An aspartate lying beside a cluster of tryptophans marked the site on the target, an SH3 domain-containing protein from the Rhizobium/Agrobacterium group. The binder was a helical minibinder of 68 residues.

Target sequence: MKRSVIKDHKATYPDPIAFKAGDIVTLSGRTDIWDGHTWLWAQGPDGKVGWIPDSFLSSSDGTTRAVRQYQATELTCRKGDILLVIEEAHGWAWCKADNNQQGWVPLQNLSPIESGKVFPHLKPEEL

Starting binder: SLAERFAAASPPRRVRMLEEARERLLALLRQGQEDEAYELYQQYEEIFGEEQASFVFEDARVEAFFGQ

In silico complex, binder last:
Amino acid sequence: MKRSVIKDHKATYPDPIAFKAGDIVTLSGRTDIWDGHTWLWAQGPDGKVGWIPDSFLSSSDGTTRAVRQYQATELTCRKGDILLVIEEAHGWAWCKADNNQQGWVPLQNLSPIESGKVFPHLKPEEL
Amino acid sequence: SLAERFAAASPPRRVRMLEEARERLLALLRQGQEDEAYELYQQYEEIFGEEQASFVFEDARVEAFFGQ
């Protein structure tokens, strides 16, 4: 699925956390909820820390493990860029640009689907 | 501090903070207050870092120049 960028995005994390399915992840206890999506501050197996969507982790008997691979890499993009959307999660889309760079982009920065469907309007919570 | 708040913020909150910064810069530019916009941009460099602040300011300048 290809979508155009309707708002610029510049990657905000210089050294993104990453892990593979099954890796142990250590939760700090810090959480944040934005627009119905829960983010967890955690340390990965390589010692890096970062925000992780809660749906990518599973906890059992005091141990938290990744249920899938993840990297917090964001894709810098400009209004008018055409991106291949590979997956959508937690209000973000993992995209691939024409130069083969990949990363997360906020869904709100991408055009609606061209099939004529109305994109739902959601108000973000005020800070 | 705002810099500490930005560094600690989750991805969607970082996006929100940068959007608010862009809107403030755009408002000053649309009012013809270029000196004030440049001063505010310099403050944003300390909060968001040089590359991030420059990226936001360029976006605001382009939008102000084309009238939308």
């Amino acid at each position: 699925m290809k979508r155009s960028v309707i708002k610029d995005h510049k990657a905000t994390y210089p050294d993104p956390i990453a892990f593979k399915a099954g890796d142990i992840v250590t939760l700090s206890g810090r959480t944040d909820i934005w627009d119905g999506h829960t983010w967890l501050w955690a340390q990965g197996p390589d010692g890096k820390v970062g925000w992780i969507p809660d749906s990518f982790l599973s906890s059992s008997d005091g141990t938290t493990r990744a249920v899938r691979q993840y990297q917090a890499t964001e894709l810098t993009c400009r209004k008018g860029d055409i991106l291949l959307v590979i997956e959508e999660a937690h209000g973000w889309a993992w995209c691939k640009a024409d130069n083969n760079q990949q990363g997360w982009v906020p869904l709100q920065n991408l055009s609606p689907i061209e099939s004529g469907k109305v994109f739902p309007h959601l108000k973000p919570e005020e800070l | 501090s705002l810099a500490e708040r930005f560094a600690a913020a989750s991805p969607p909150r970082r996006v929100r903070m940068l959007e608010e910064a862009r809107e403030r810069l755009l408002a000053l530019l649309r009012q013809g207050q270029e000196d004030e916009a440049y001063e505010l941009y310099q403050q944003y460099e300390e909060i968001f870092g040089e590359e991030q602040a420059s990226f936001v300011f360029e976006d605001a300048r382009v939008e102000a120049f084309f009238g939308q």

All structures and changes in binding were computed, and none was checked by experiment.

In the starting model, binder helix 2 and the preceding loop lay against target D32 and the aromatic residues Y13, W34, W39, W51 and W92. Helix 4 met the charged loops bearing target D8, K10 and R78. Each variant was compared with the parent sequence, the best design up to that point, and its edits were kept only if it outperformed that design.

R13E sharply decreased predicted affinity. In helix 2, binder R13 had formed a salt bridge with target D32, rested against W34 and hydrogen-bonded to the I33 backbone. The variant could not be placed reliably, plausibly because glutamate turned the attraction to D32 into repulsion.

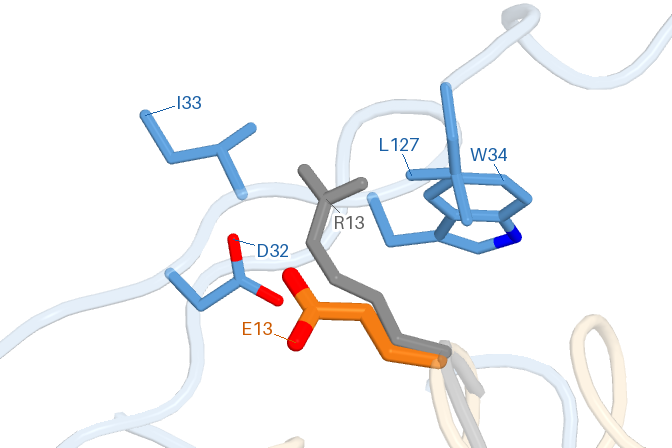
R13E overlaid on the parent pose near target D32, I33 and W34, with the old side chain gray, the new one orange and target residues blue. Here and below, any dashes link polar atoms that lie close in one sampled model; the text counts only contacts that most of the models share.

R14Y was strongly disfavored by the calculation. Binder R14 had hydrogen-bonded to the backbone of target T12 while lying against Y13. No dependable binding mode emerged with tyrosine, whose rigid ring may have been unable to serve both contacts.

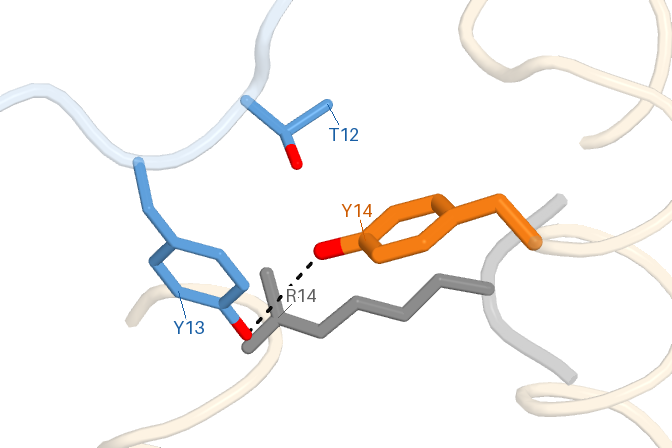
R14Y beside target T12 and Y13.

With Q52E+S54E in helix 4, the modelled interface improved, and this variant became the parent sequence. Binder Q52 had touched target K10 and hydrogen-bonded to its backbone, whereas E52 lay against T12. Position 54 made no persistent contact before or after. Elsewhere, binder F6 gained contact with target T12 and binder S10 a backbone hydrogen bond to Y13, while hydrogen bonds from binder A8 to target W51 and from binder E19 to target Q108 dropped out. These shifts suggested a small resettling of the binder, but neither edit could be credited alone.

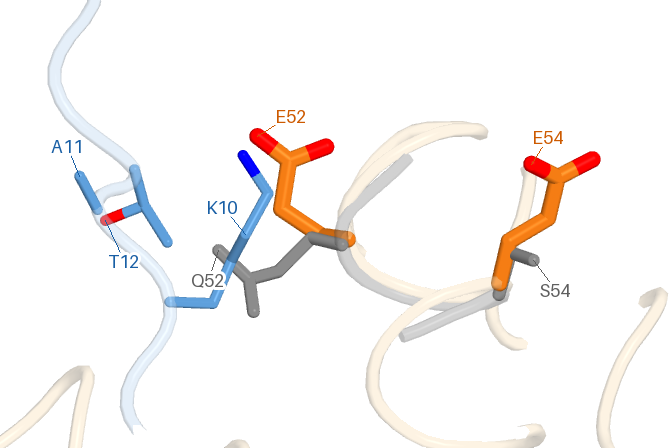
Q52E+S54E with target K10, A11 and T12.

D59R increased predicted affinity and was carried into the parent sequence. In helix 4, binder D59 had held a negative charge close to target D8. Arginine formed a salt bridge with D8 and also touched target R78, so the new pairing apparently outweighed the nearby positive charge. Binder L18 gained contact with target K10, and the bond from binder S10 to Y13 was lost.

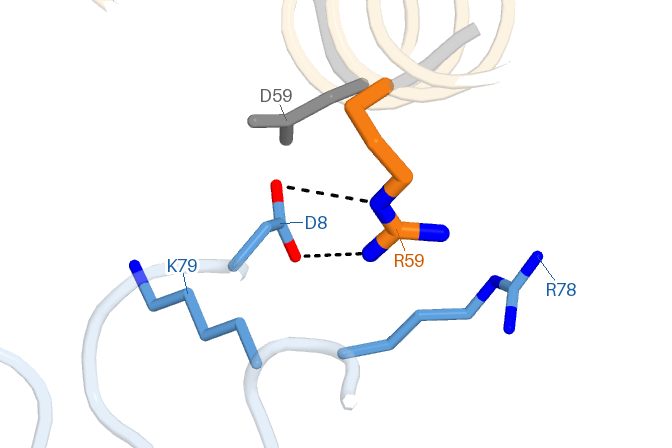
D59R with target D8, R78 and K79.

R16H+E52F made the modelled interface deteriorate severely. Binder R16 had leaned on target W34, and binder E52 on T12, but the variant had no well-defined placement. Either the loss of arginine's long reach along the indole or the added bulk near T12 could have been responsible.

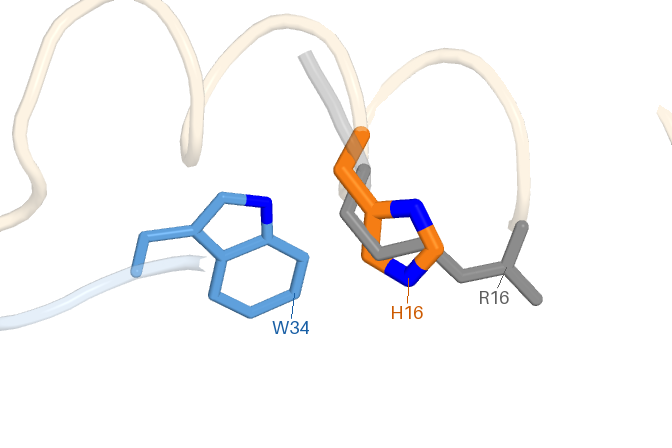
R16H overlaid on the parent pose beside target W34.

For R13N+E19W, predicted affinity fell steeply. Asparagine lacked the charge and length with which binder R13 had engaged target D32, I33 and W34, whereas binder E19 had only grazed target K7. Losing the arginine seemed the likelier cause, although the complex was too uncertain to rule out interference from the tryptophan.

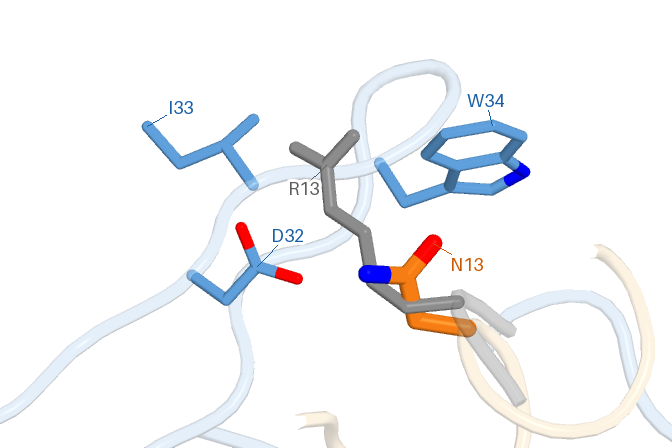
R13N overlaid on the parent pose near target D32, I33 and W34.

The calculation strongly disfavored F55H. From helix 4, binder F55 had nestled among target D8, H9, K10, T76 and R78, and histidine retained only K10. Contacts of binder L18 with target K10 and of binder R59 with target R78 also disappeared. The smaller, more polar ring probably covered the nonpolar parts of these loop residues less well.

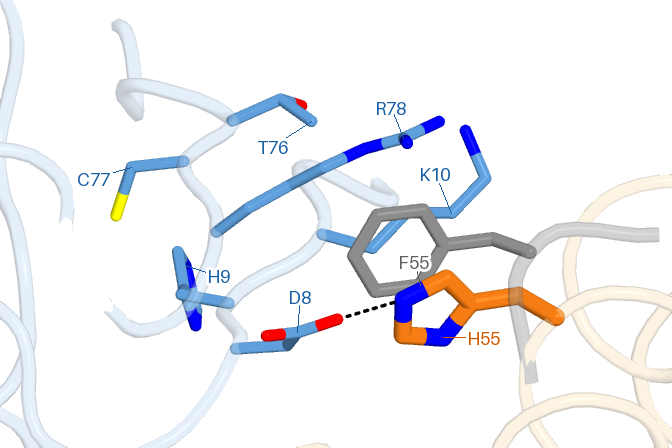
F55H among target D8, H9, K10, T76 and R78.

R13K caused a large decrease in predicted affinity. Although lysine preserved the positive charge, the variant found no reliable position on the target. This suggested that the site depended on arginine's flat guanidinium group, which could pair with D32, donate a hydrogen bond to the I33 backbone and lie against W34 at once.

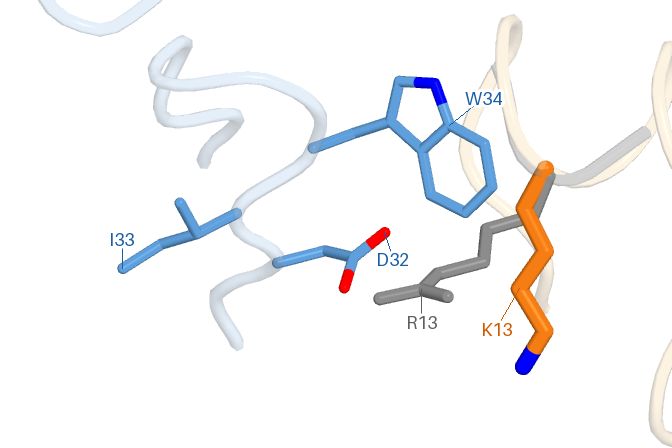
R13K overlaid on the parent pose near target D32, I33 and W34.

With P12E, the modelled interface deteriorated markedly. Binder P12, near the start of helix 2, had fitted against target W34 and W39, and the variant's contacts could not be established. Proline rings sit well on aromatic faces, so a flexible, charged side chain was probably a poor substitute.

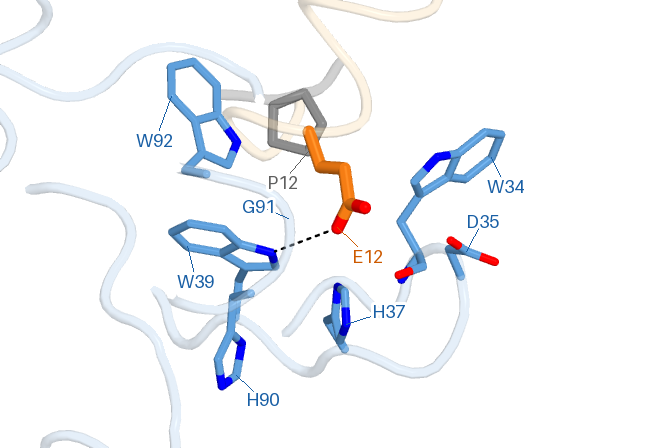
P12E with target W34, W39, W92 and neighboring residues.

A9S+F55W left predicted affinity essentially unchanged and was not retained. In the binder loop, S9 kept the hydrogen bonds to target Y13 and W51, as expected for bonds made by the backbone. Binder W55 preserved the phenylalanine's contacts except for target H9. Binder E51 added packing against target K10, while binder E58 lost a salt bridge to target R78. Position 55 thus appeared to accept another large aromatic ring, at least alongside A9S.

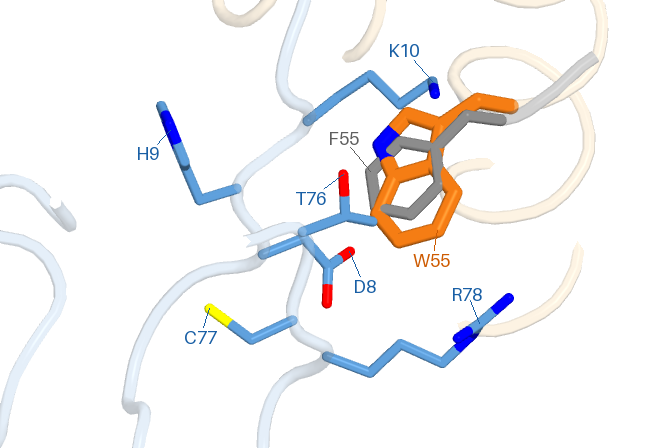
F55W among target D8, H9, K10, T76 and R78.

E51Q was about neutral in the calculation, and the parent sequence stood. The salt bridge from binder E51 in helix 4 to target K10 gave way to a glancing contact, while binder S10 regained its backbone bond to target Y13. Either the bridge contributed little or the recovered bond offset its loss.

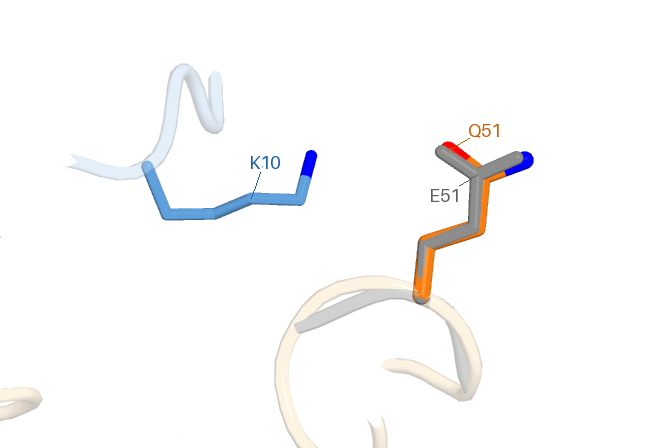
E51Q beside target K10.

P11F greatly decreased predicted affinity. Binder P11 had occupied a pocket lined by target Y13, W39, W51 and W92. The variant yielded no trustworthy complex, suggesting that phenylalanine, though also nonpolar, was too bulky or lacked proline's backbone constraint.

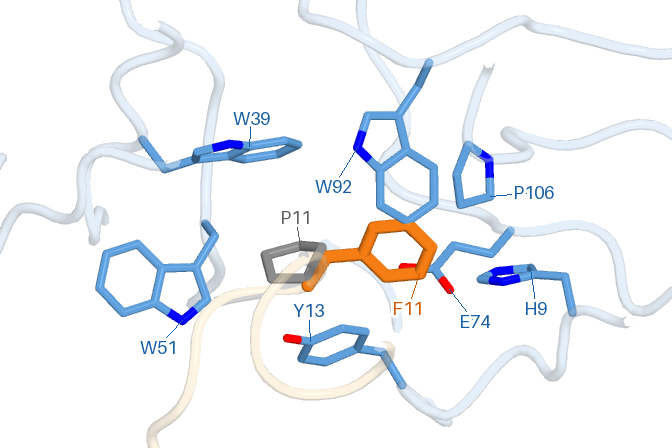
P11F overlaid on the parent pose among target Y13, W39, W51 and W92.

R16E+E58K was heavily disfavored by the calculation. The edits replaced the arginine resting on target W34 and reversed the charge paired with target R78, leaving the binding mode unresolved. As with R16H+E52F, a need for binder R16 fitted the result but could not be separated from the accompanying edit.

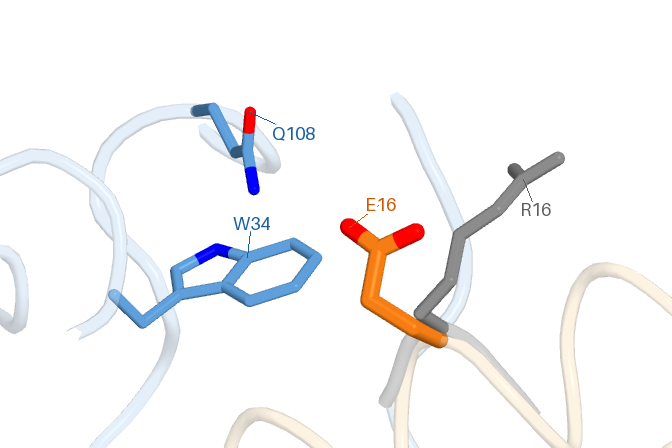
R16E overlaid on the parent pose near target W34 and Q108.

R14N led to a large deterioration of the modelled interface. In this parent sequence, binder R14 hydrogen-bonded to both the backbone and side chain of target T12 and lay along Y13. Asparagine could also donate hydrogen bonds but was probably too short to reach, and the variant's placement was uncertain.

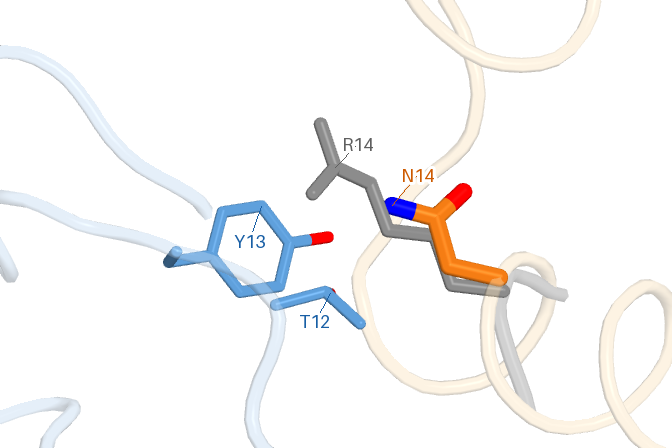
R14N overlaid on the parent pose beside target T12 and Y13.

After L18Y in helix 2, predicted affinity dropped sharply. Leucine had touched target K10, whereas tyrosine met D8. Binder E52 moved from target T12 to touch K10 and form a salt bridge with R78, and binder F48 reached T12. Meanwhile, binder E51 lost its bridge to K10, and binder F55 its contact with target H9. The larger ring apparently forced helix 4 into a poorer arrangement despite the new contacts.

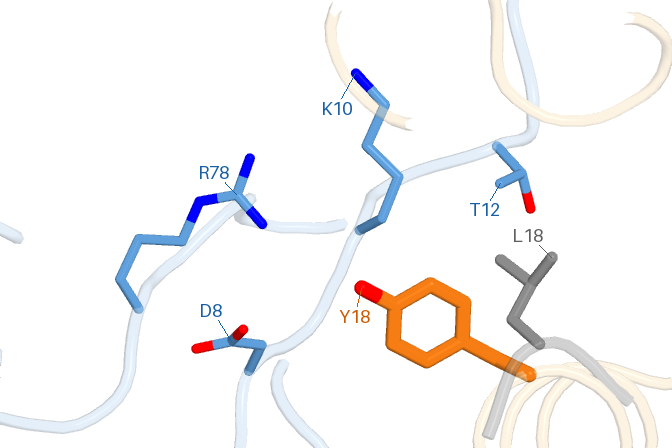
L18Y with target D8, K10, T12 and R78.

R14E was strongly disfavored by the calculation. No bound arrangement could be assigned with confidence. Glutamate's carboxylate could not donate hydrogen bonds to target T12 as arginine had, which, together with R14Y and R14N, pointed to a need for a long, flexible donor.

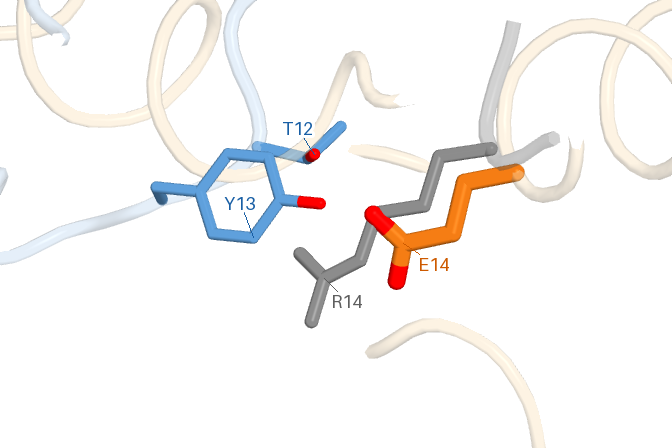
R14E beside target T12 and Y13.

The best design overall carried Q52E+S54E+D59R. Its predicted affinity was far higher than that of the starting binder, and its interface was modelled with confidence.

Final binder: SLAERFAAASPPRRVRMLEEARERLLALLRQGQEDEAYELYQQYEEIFGEEEAEFVFERARVEAFFGQ

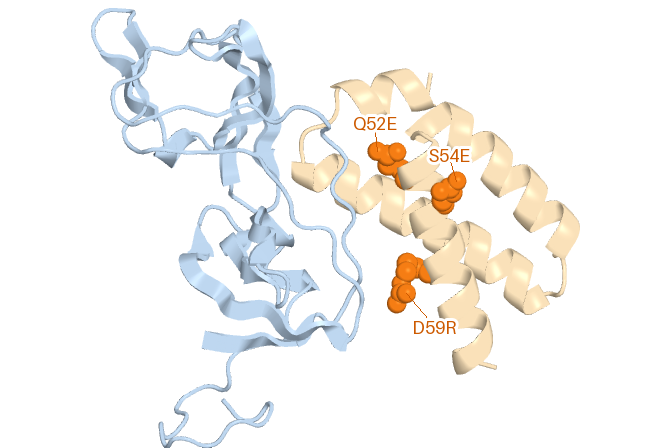
The final complex, with the target pale blue, the binder pale orange and side chains that differ from the start as orange spheres.

On this target, the predictions favored a binder with prolines at positions 11 and 12 against the aromatic cluster, followed by arginines at 13, for target D32 and W34, and at 14, for target T12 and Y13. Every replacement tried at these positions was disfavored, even lysine at 13. Binder R16 also appeared worth keeping, although it was changed only in paired edits. Along the charged loops, the calculation favored leucine over tyrosine at binder position 18, phenylalanine or tryptophan over histidine at 55, and arginine over aspartate at 59, facing target D8. Glutamates at 52 and 54 were favored as a pair, while positions 9 and 51 tolerated the conservative edits tried. The predictions argued against adding bulk at 11 or 18, introducing a carboxylate at 12 or 14, and placing negative charge opposite target D8 or D32.